The binder, a nanobody, covers a surface of the molybdopterin synthase sulfur carrier subunit from Galdieria that is made of strands, neighboring loops and the C-terminal tail. All structures and binding outcomes here come from calculation, and none has been measured.

Target sequence: MTTCCEVTILLFASAKEAMKCSRLQLVVSHSTCVRELVNQILPKEYPALTEFLKFSQIALNCEYIDKDSNHLLQQGDEIAIIVPVSGG

Starting nanobody: QVQLQESGGGLVQPGGSLRLSCIASGRTSSNTATGWFRQVPGKERTFVSGINSRSGSTYYVNSVKGRFTISRDRAKNTVYLQMNSLKPEDTAVYYCAALDMERASEYWGQGTQVTVSS

Residues are numbered sequentially along each chain, not by an antibody scheme. Every substitution is in the binder, and each mutant is compared with the parent, the best design so far.

## Mutant 1

In CDR2, I51 only grazes target Y64, while E106 in CDR3 lies against target F12 and A13 and hydrogen-bonds to the A13 backbone. What does I51L/E106W do?

The pair is computed to be strongly unfavorable. W106 reaches target F12, Y64 and I82 but loses the hydrogen bond, and framework residues F37 and R45 leave target P84. The bulky ring may displace the binder, though I51L could contribute.

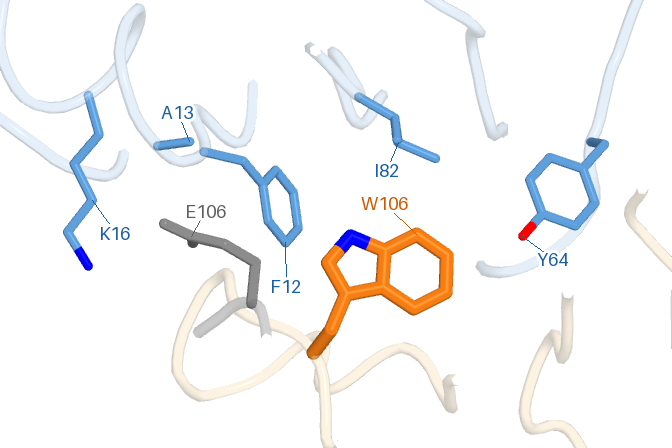
E106W near target F12, A13, Y64 and I82, with the old side chain gray, the new one orange and target residues blue. The close-ups each come from a single predicted structure, whose polar contacts are dashed; some don't hold up in repeat predictions, and the text doesn't count them.

## Mutant 2

S55 in CDR2 hydrogen-bonds to target E63, and E106 to the target A13 backbone. How does S55Q/E106S fare?

It is predicted to bind better and becomes the parent. Both hydrogen bonds disappear: Q55 just brushes target E63, and S106 target F12 and V85. Binder L99 shifts from target F12 to Y64. The contacts do not readily explain the gain, and neither substitution can be credited alone.

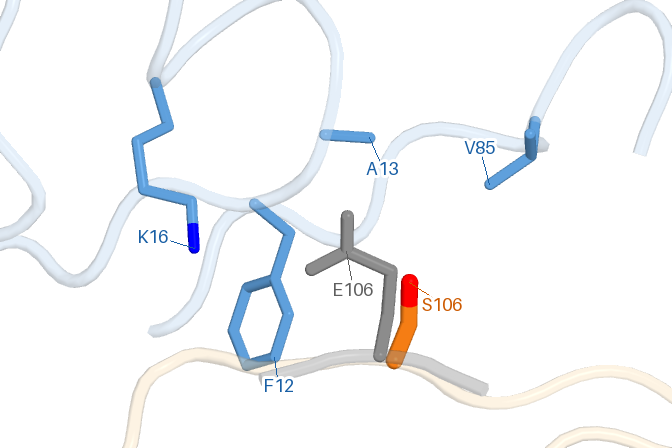
E106S beside target F12, A13, K16 and V85.

## Mutant 3

G35 in CDR1 makes slight contact with target Y64. What follows from G35I?

The calculation strongly disfavors it. No reliable bound structure emerges, so there are no new contacts to read. A branched side chain may not fit where glycine sat.

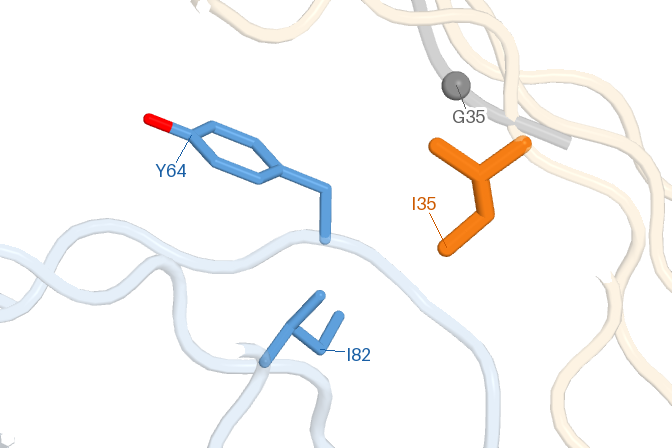
G35I with target Y64 and I82.

## Mutant 4

In CDR2, N52 hydrogen-bonds to the target C62 backbone, while Y59 rests along target Y64, I65 and D66 and hydrogen-bonds to D66. What is the effect of N52S/Y59K?

Predicted binding is much worse. S52 bonds to target E63 instead, and K59 forms a salt bridge with target D66 and a hydrogen bond with Q57, keeping Y64 but losing I65. The new polar contacts apparently cannot replace the aromatic ring, the bond to C62, or both.

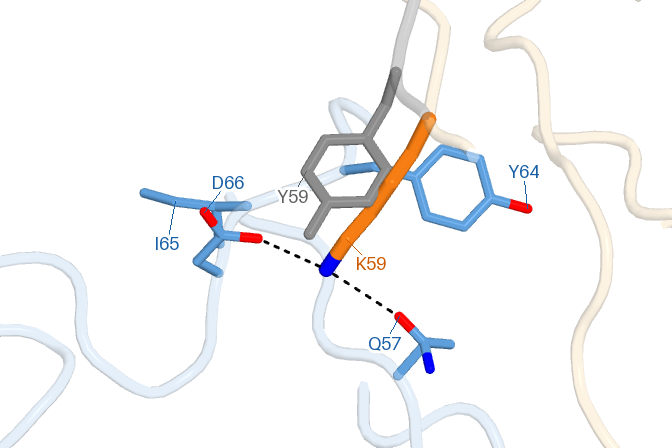
Y59K among target Q57, Y64, I65 and D66.

## Mutant 5

A33 in CDR1 sits against target Y64. How does A33I compare?

This substitution is computed to be favorable and is carried forward. I33 touches target C62 as well as Y64, binder N52 gains a hydrogen bond to target E63, and binder L99 regains target F12. Isoleucine probably fills nonpolar space that alanine left open.

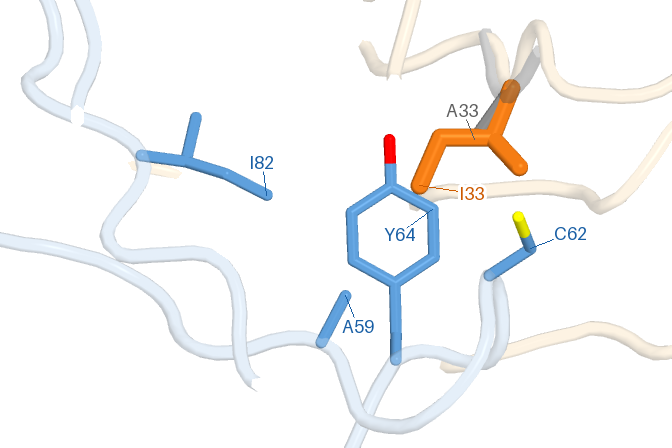
A33I near target A59, C62, Y64 and I82.

## Mutant 6

In the new parent, I33 contacts target C62 and Y64, and S106 hydrogen-bonds to the target G87 backbone. What happens with I33P/S106E?

The mutant is predicted to bind far worse. P33 keeps the same neighbors, and E106 trades target G87 for F12 and A13. Binder G35 loses a backbone hydrogen bond to target Y64, and binder A104 leaves target L10. Proline may distort CDR1, though the glutamate could share the blame.

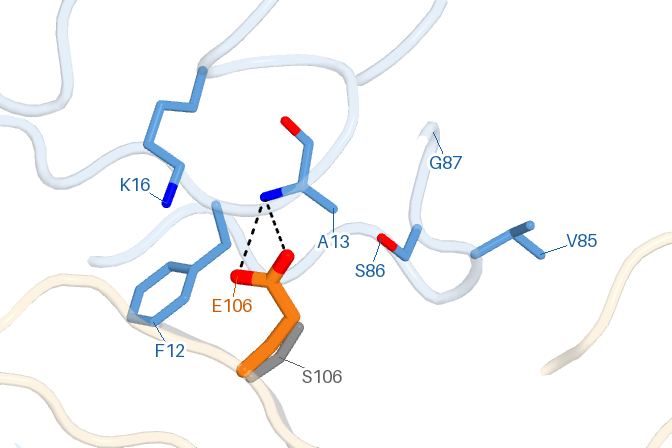
S106E with target F12, A13 and G87.

## Mutant 7

L99 in CDR3 nestles among target F12, Y64 and I82. What does L99T change?

It is heavily disfavored by the calculation. T99 retains target F12 and I82 but loses Y64, and farther along CDR3, E102 and A104 lose their contacts with target R23 and L10. A shorter side chain probably cannot span this hydrophobic patch.

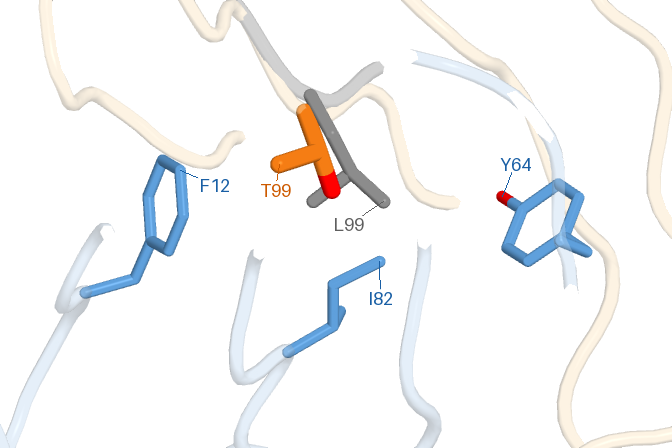
L99T facing target F12, Y64 and I82.

## Mutant 8

The backbone of G35 now hydrogen-bonds to target Y64. How does G35I fare in this parent?

The computed effect is again very unfavorable. I35 only skims target Y64 and I82, and the backbone bonds from binder positions 34 and 35 to Y64 are gone. Since this is the only substitution, the added side chain likely prevents the close approach those bonds require.

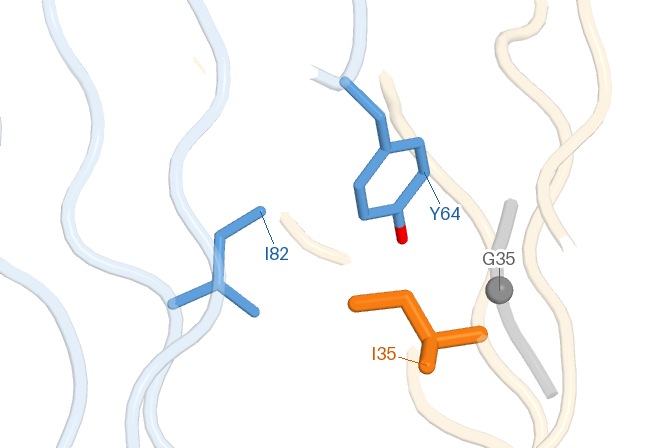
G35I next to target Y64 and I82.

## Mutant 9

I33 meets target C62 and Y64, and S106 bonds to the target G87 backbone. What about I33P/S106D?

Much worse binding is predicted. As with glutamate, D106 turns to target F12 and the A13 backbone, while binder G35 and A104 lose their contacts with target Y64 and L10. Both mutants contain P33, so the effects of proline and an acidic residue remain entangled.

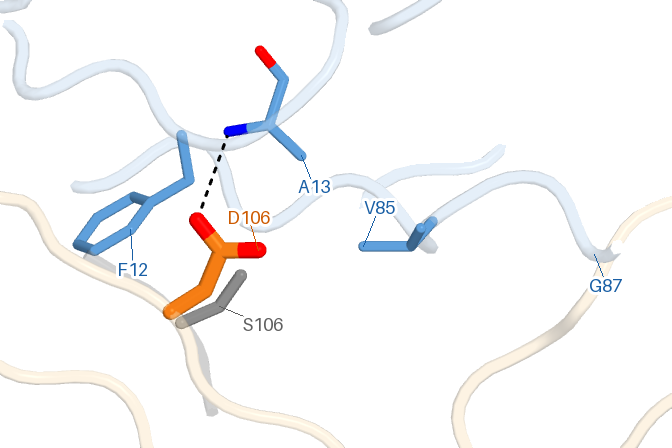
S106D near target F12, A13, V85 and G87.

## Mutant 10

G35 bonds through its backbone to target Y64, and S105 in CDR3 lightly touches target F12 and G88. What comes of G35M/S105K?

The calculation disfavors the pair by a wide margin and yields no trustworthy complex. Crowding at position 35 would fit the isoleucine results, but the lysine's role is unknown.

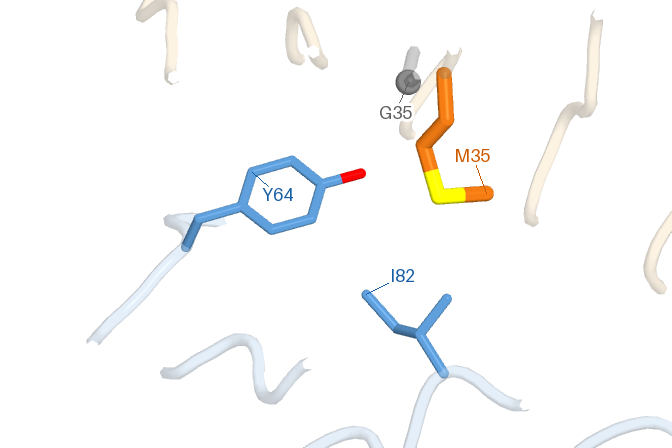
G35M beside target Y64 and I82.

## Mutant 11

Y59 lines target Y64, I65 and D66 and hydrogen-bonds to D66. How does the binder respond to Y59G?

It is predicted to bind far worse, with its placement left uncertain. Glycine removes both ring and hydroxyl, and this lone substitution suggests that the tyrosine is an important anchor.

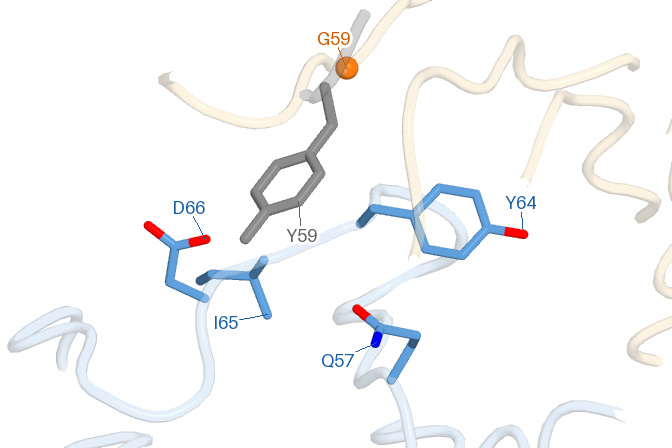
Y59G with target Q57, Y64, I65 and D66.

## Mutant 12

N52 hydrogen-bonds to target E63 and the C62 backbone, and S57, also in CDR2, bonds to E63. Where does N52F/S57G lead?

The pair is computed to be highly unfavorable, and no dependable binding mode is found. Neither new residue offers a side-chain hydrogen bond, so the target's acidic E63 plausibly loses its partners.

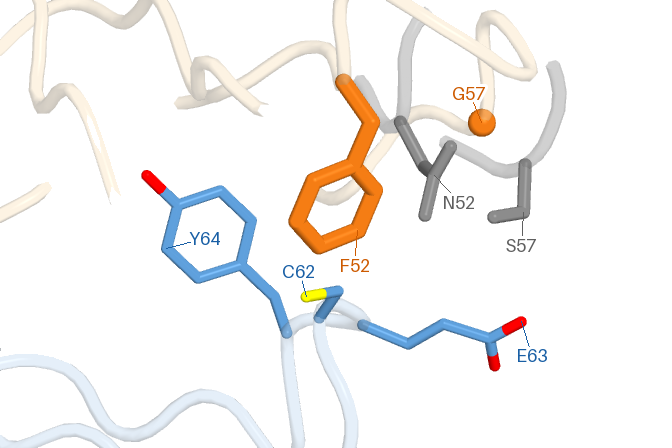
N52F/S57G near target C62, E63 and Y64.

## Mutant 13

G50 in CDR2 has marginal contact with target Y64, and S57 bonds to target E63. What does G50I/S57K bring?

Predicted binding is again much worse, and the complex cannot be modelled with confidence. Lysine could in principle pair with target E63, but it may be too long, or isoleucine may crowd target Y64.

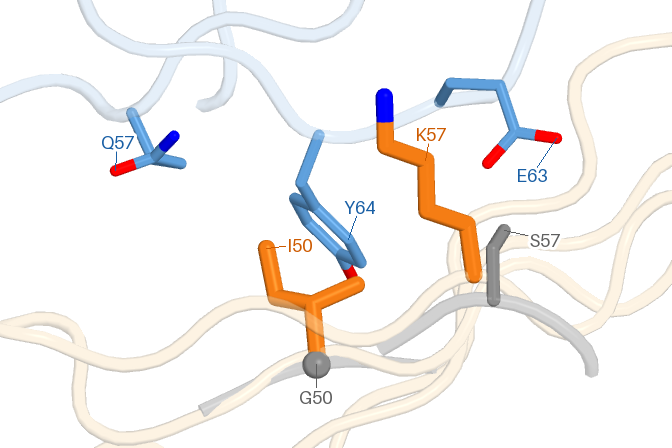
G50I/S57K laid onto the parent's pose, with target Q57, E63 and Y64.

## Mutant 14

S105 grazes target F12 and G88, while S106 bonds to the target G87 backbone. How does S105Y/S106T turn out?

The calculation strongly disfavors it and settles on no convincing arrangement. Added bulk near the target's tail is a possible cause, but the two substitutions cannot be separated.

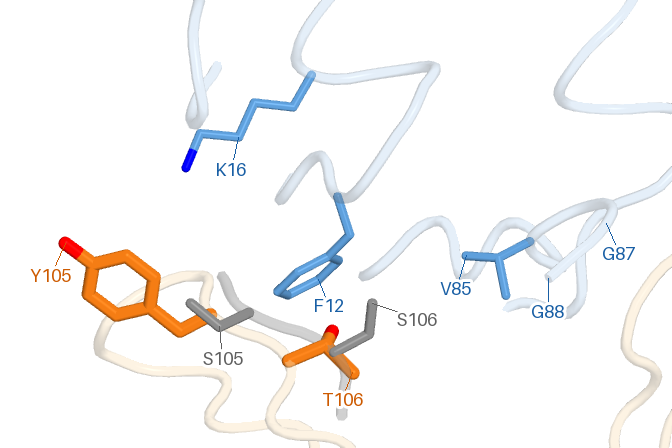
S105Y/S106T among target F12, V85, G87 and G88.

## Mutant 15

S57 bonds to target E63, and A104 in CDR3 touches target L10 and bonds through its backbone to target K16. What is the result of S57T/A104V?

This mutant is favored by the calculation and becomes the parent. T57 keeps its hydrogen bond and adds packing against target E63. V104 keeps target L10 and K16 while reaching L11, F12 and S22. Each seems to fill space without sacrificing a bond, though either could account for the gain.

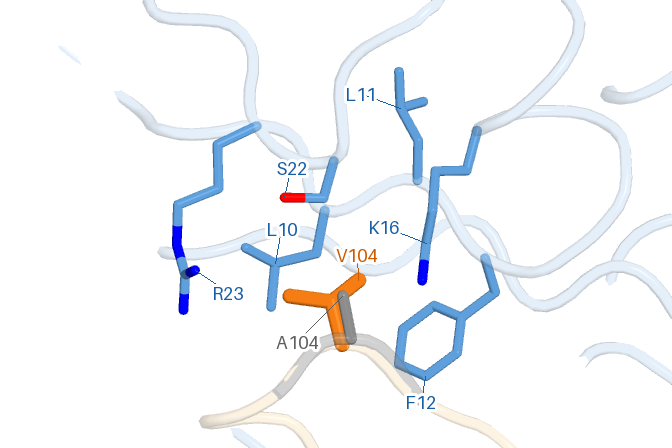
A104V with target L10, L11, F12, K16 and S22.

## Mutant 16

I33 contacts target C62 and Y64, while V104 sits among target L10, L11, F12 and S22 and bonds to K16. How does I33L/V104Y compare?

It is computed to be far less favorable. L33 keeps the same neighbors, but Y104 gives up target L11 and F12 and hydrogen-bonds to R23. Binder G35 and L99 lose target Y64, and binder N52 loses its bond to target E63. Tyrosine may be too large, or leucine's different branching may unsettle CDR1.

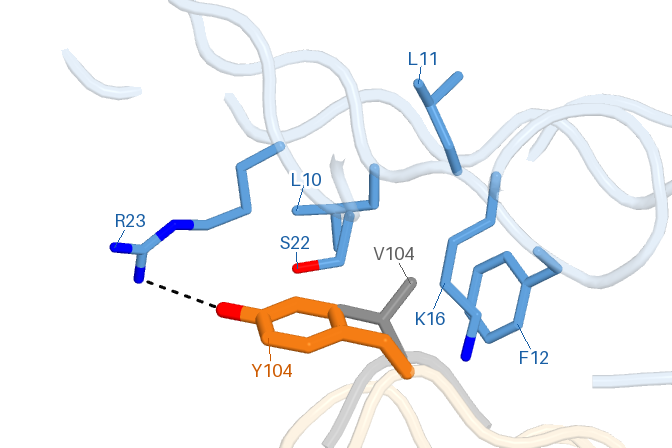
V104Y near target L10, L11, F12, S22 and R23.

## Mutant 17

T57 both touches and bonds to target E63, and L99 spans target F12, Y64 and I82. What does T57S/L99A do?

It is predicted to bind worse. S57 keeps only the hydrogen bond, and A99, like threonine before it, loses target Y64. The bonds from binder T34 and G35 to Y64, and from binder N52 to target E63, also vanish. Underfilling at position 99 is a likely cause, although T57S may contribute.

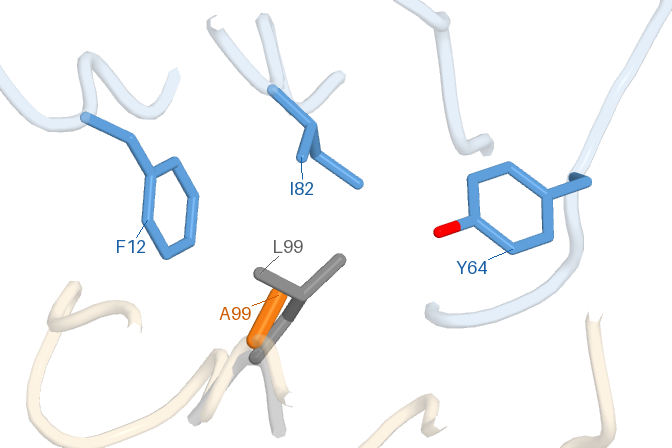
L99A facing target F12, Y64 and I82.

## What the target wants

The best design is mutant 15, which carries A33I/S55Q/S57T/A104V/E106S. It is predicted to bind far better than the starting nanobody, and its interface is modelled with confidence.

Final nanobody: QVQLQESGGGLVQPGGSLRLSCIASGRTSSNTITGWFRQVPGKERTFVSGINSRQGTTYYVNSVKGRFTISRDRAKNTVYLQMNSLKPEDTAVYYCAALDMERVSSYWGQGTQVTVSS

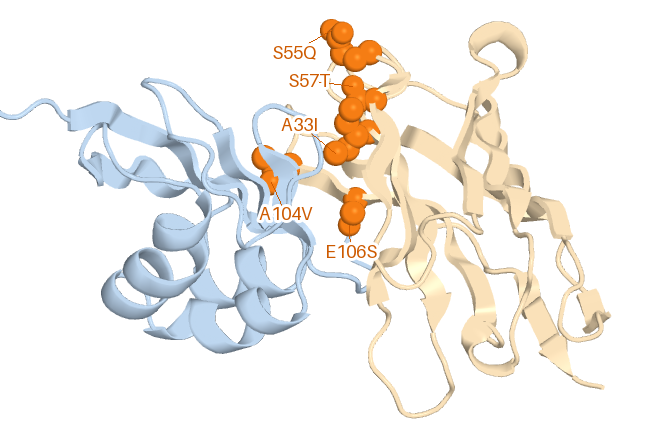
The final complex, with the target pale blue, the binder pale orange and side chains that differ from the start as orange spheres.

The predictions favor a close fit around target Y64: isoleucine at binder position 33, glycine at 35 so that the CDR1 backbone can hydrogen-bond, tyrosine at 59 extending to target D66, and leucine at 99 bridging to target F12 and I82. Single substitutions support each of these choices.

Evidence from paired substitutions is less direct. It favors compact hydrogen-bonding side chains at target C62 and E63 (binder N52 and T57), a modest hydrophobic residue beside target L10 and F12 (binder V104), and serine at binder 106 near the target's tail. Binder M101 on target L10, F12, C62 and A80, and framework F37, R45 and W108 around target P84, also form part of the interface but were never varied.

The calculations argue against adding a bulky side chain at binder position 35, shortening 99 or removing the ring at 59. More tentatively, they discourage proline at 33, bulk at 50, and large aromatic residues at 52 or 104 to 106.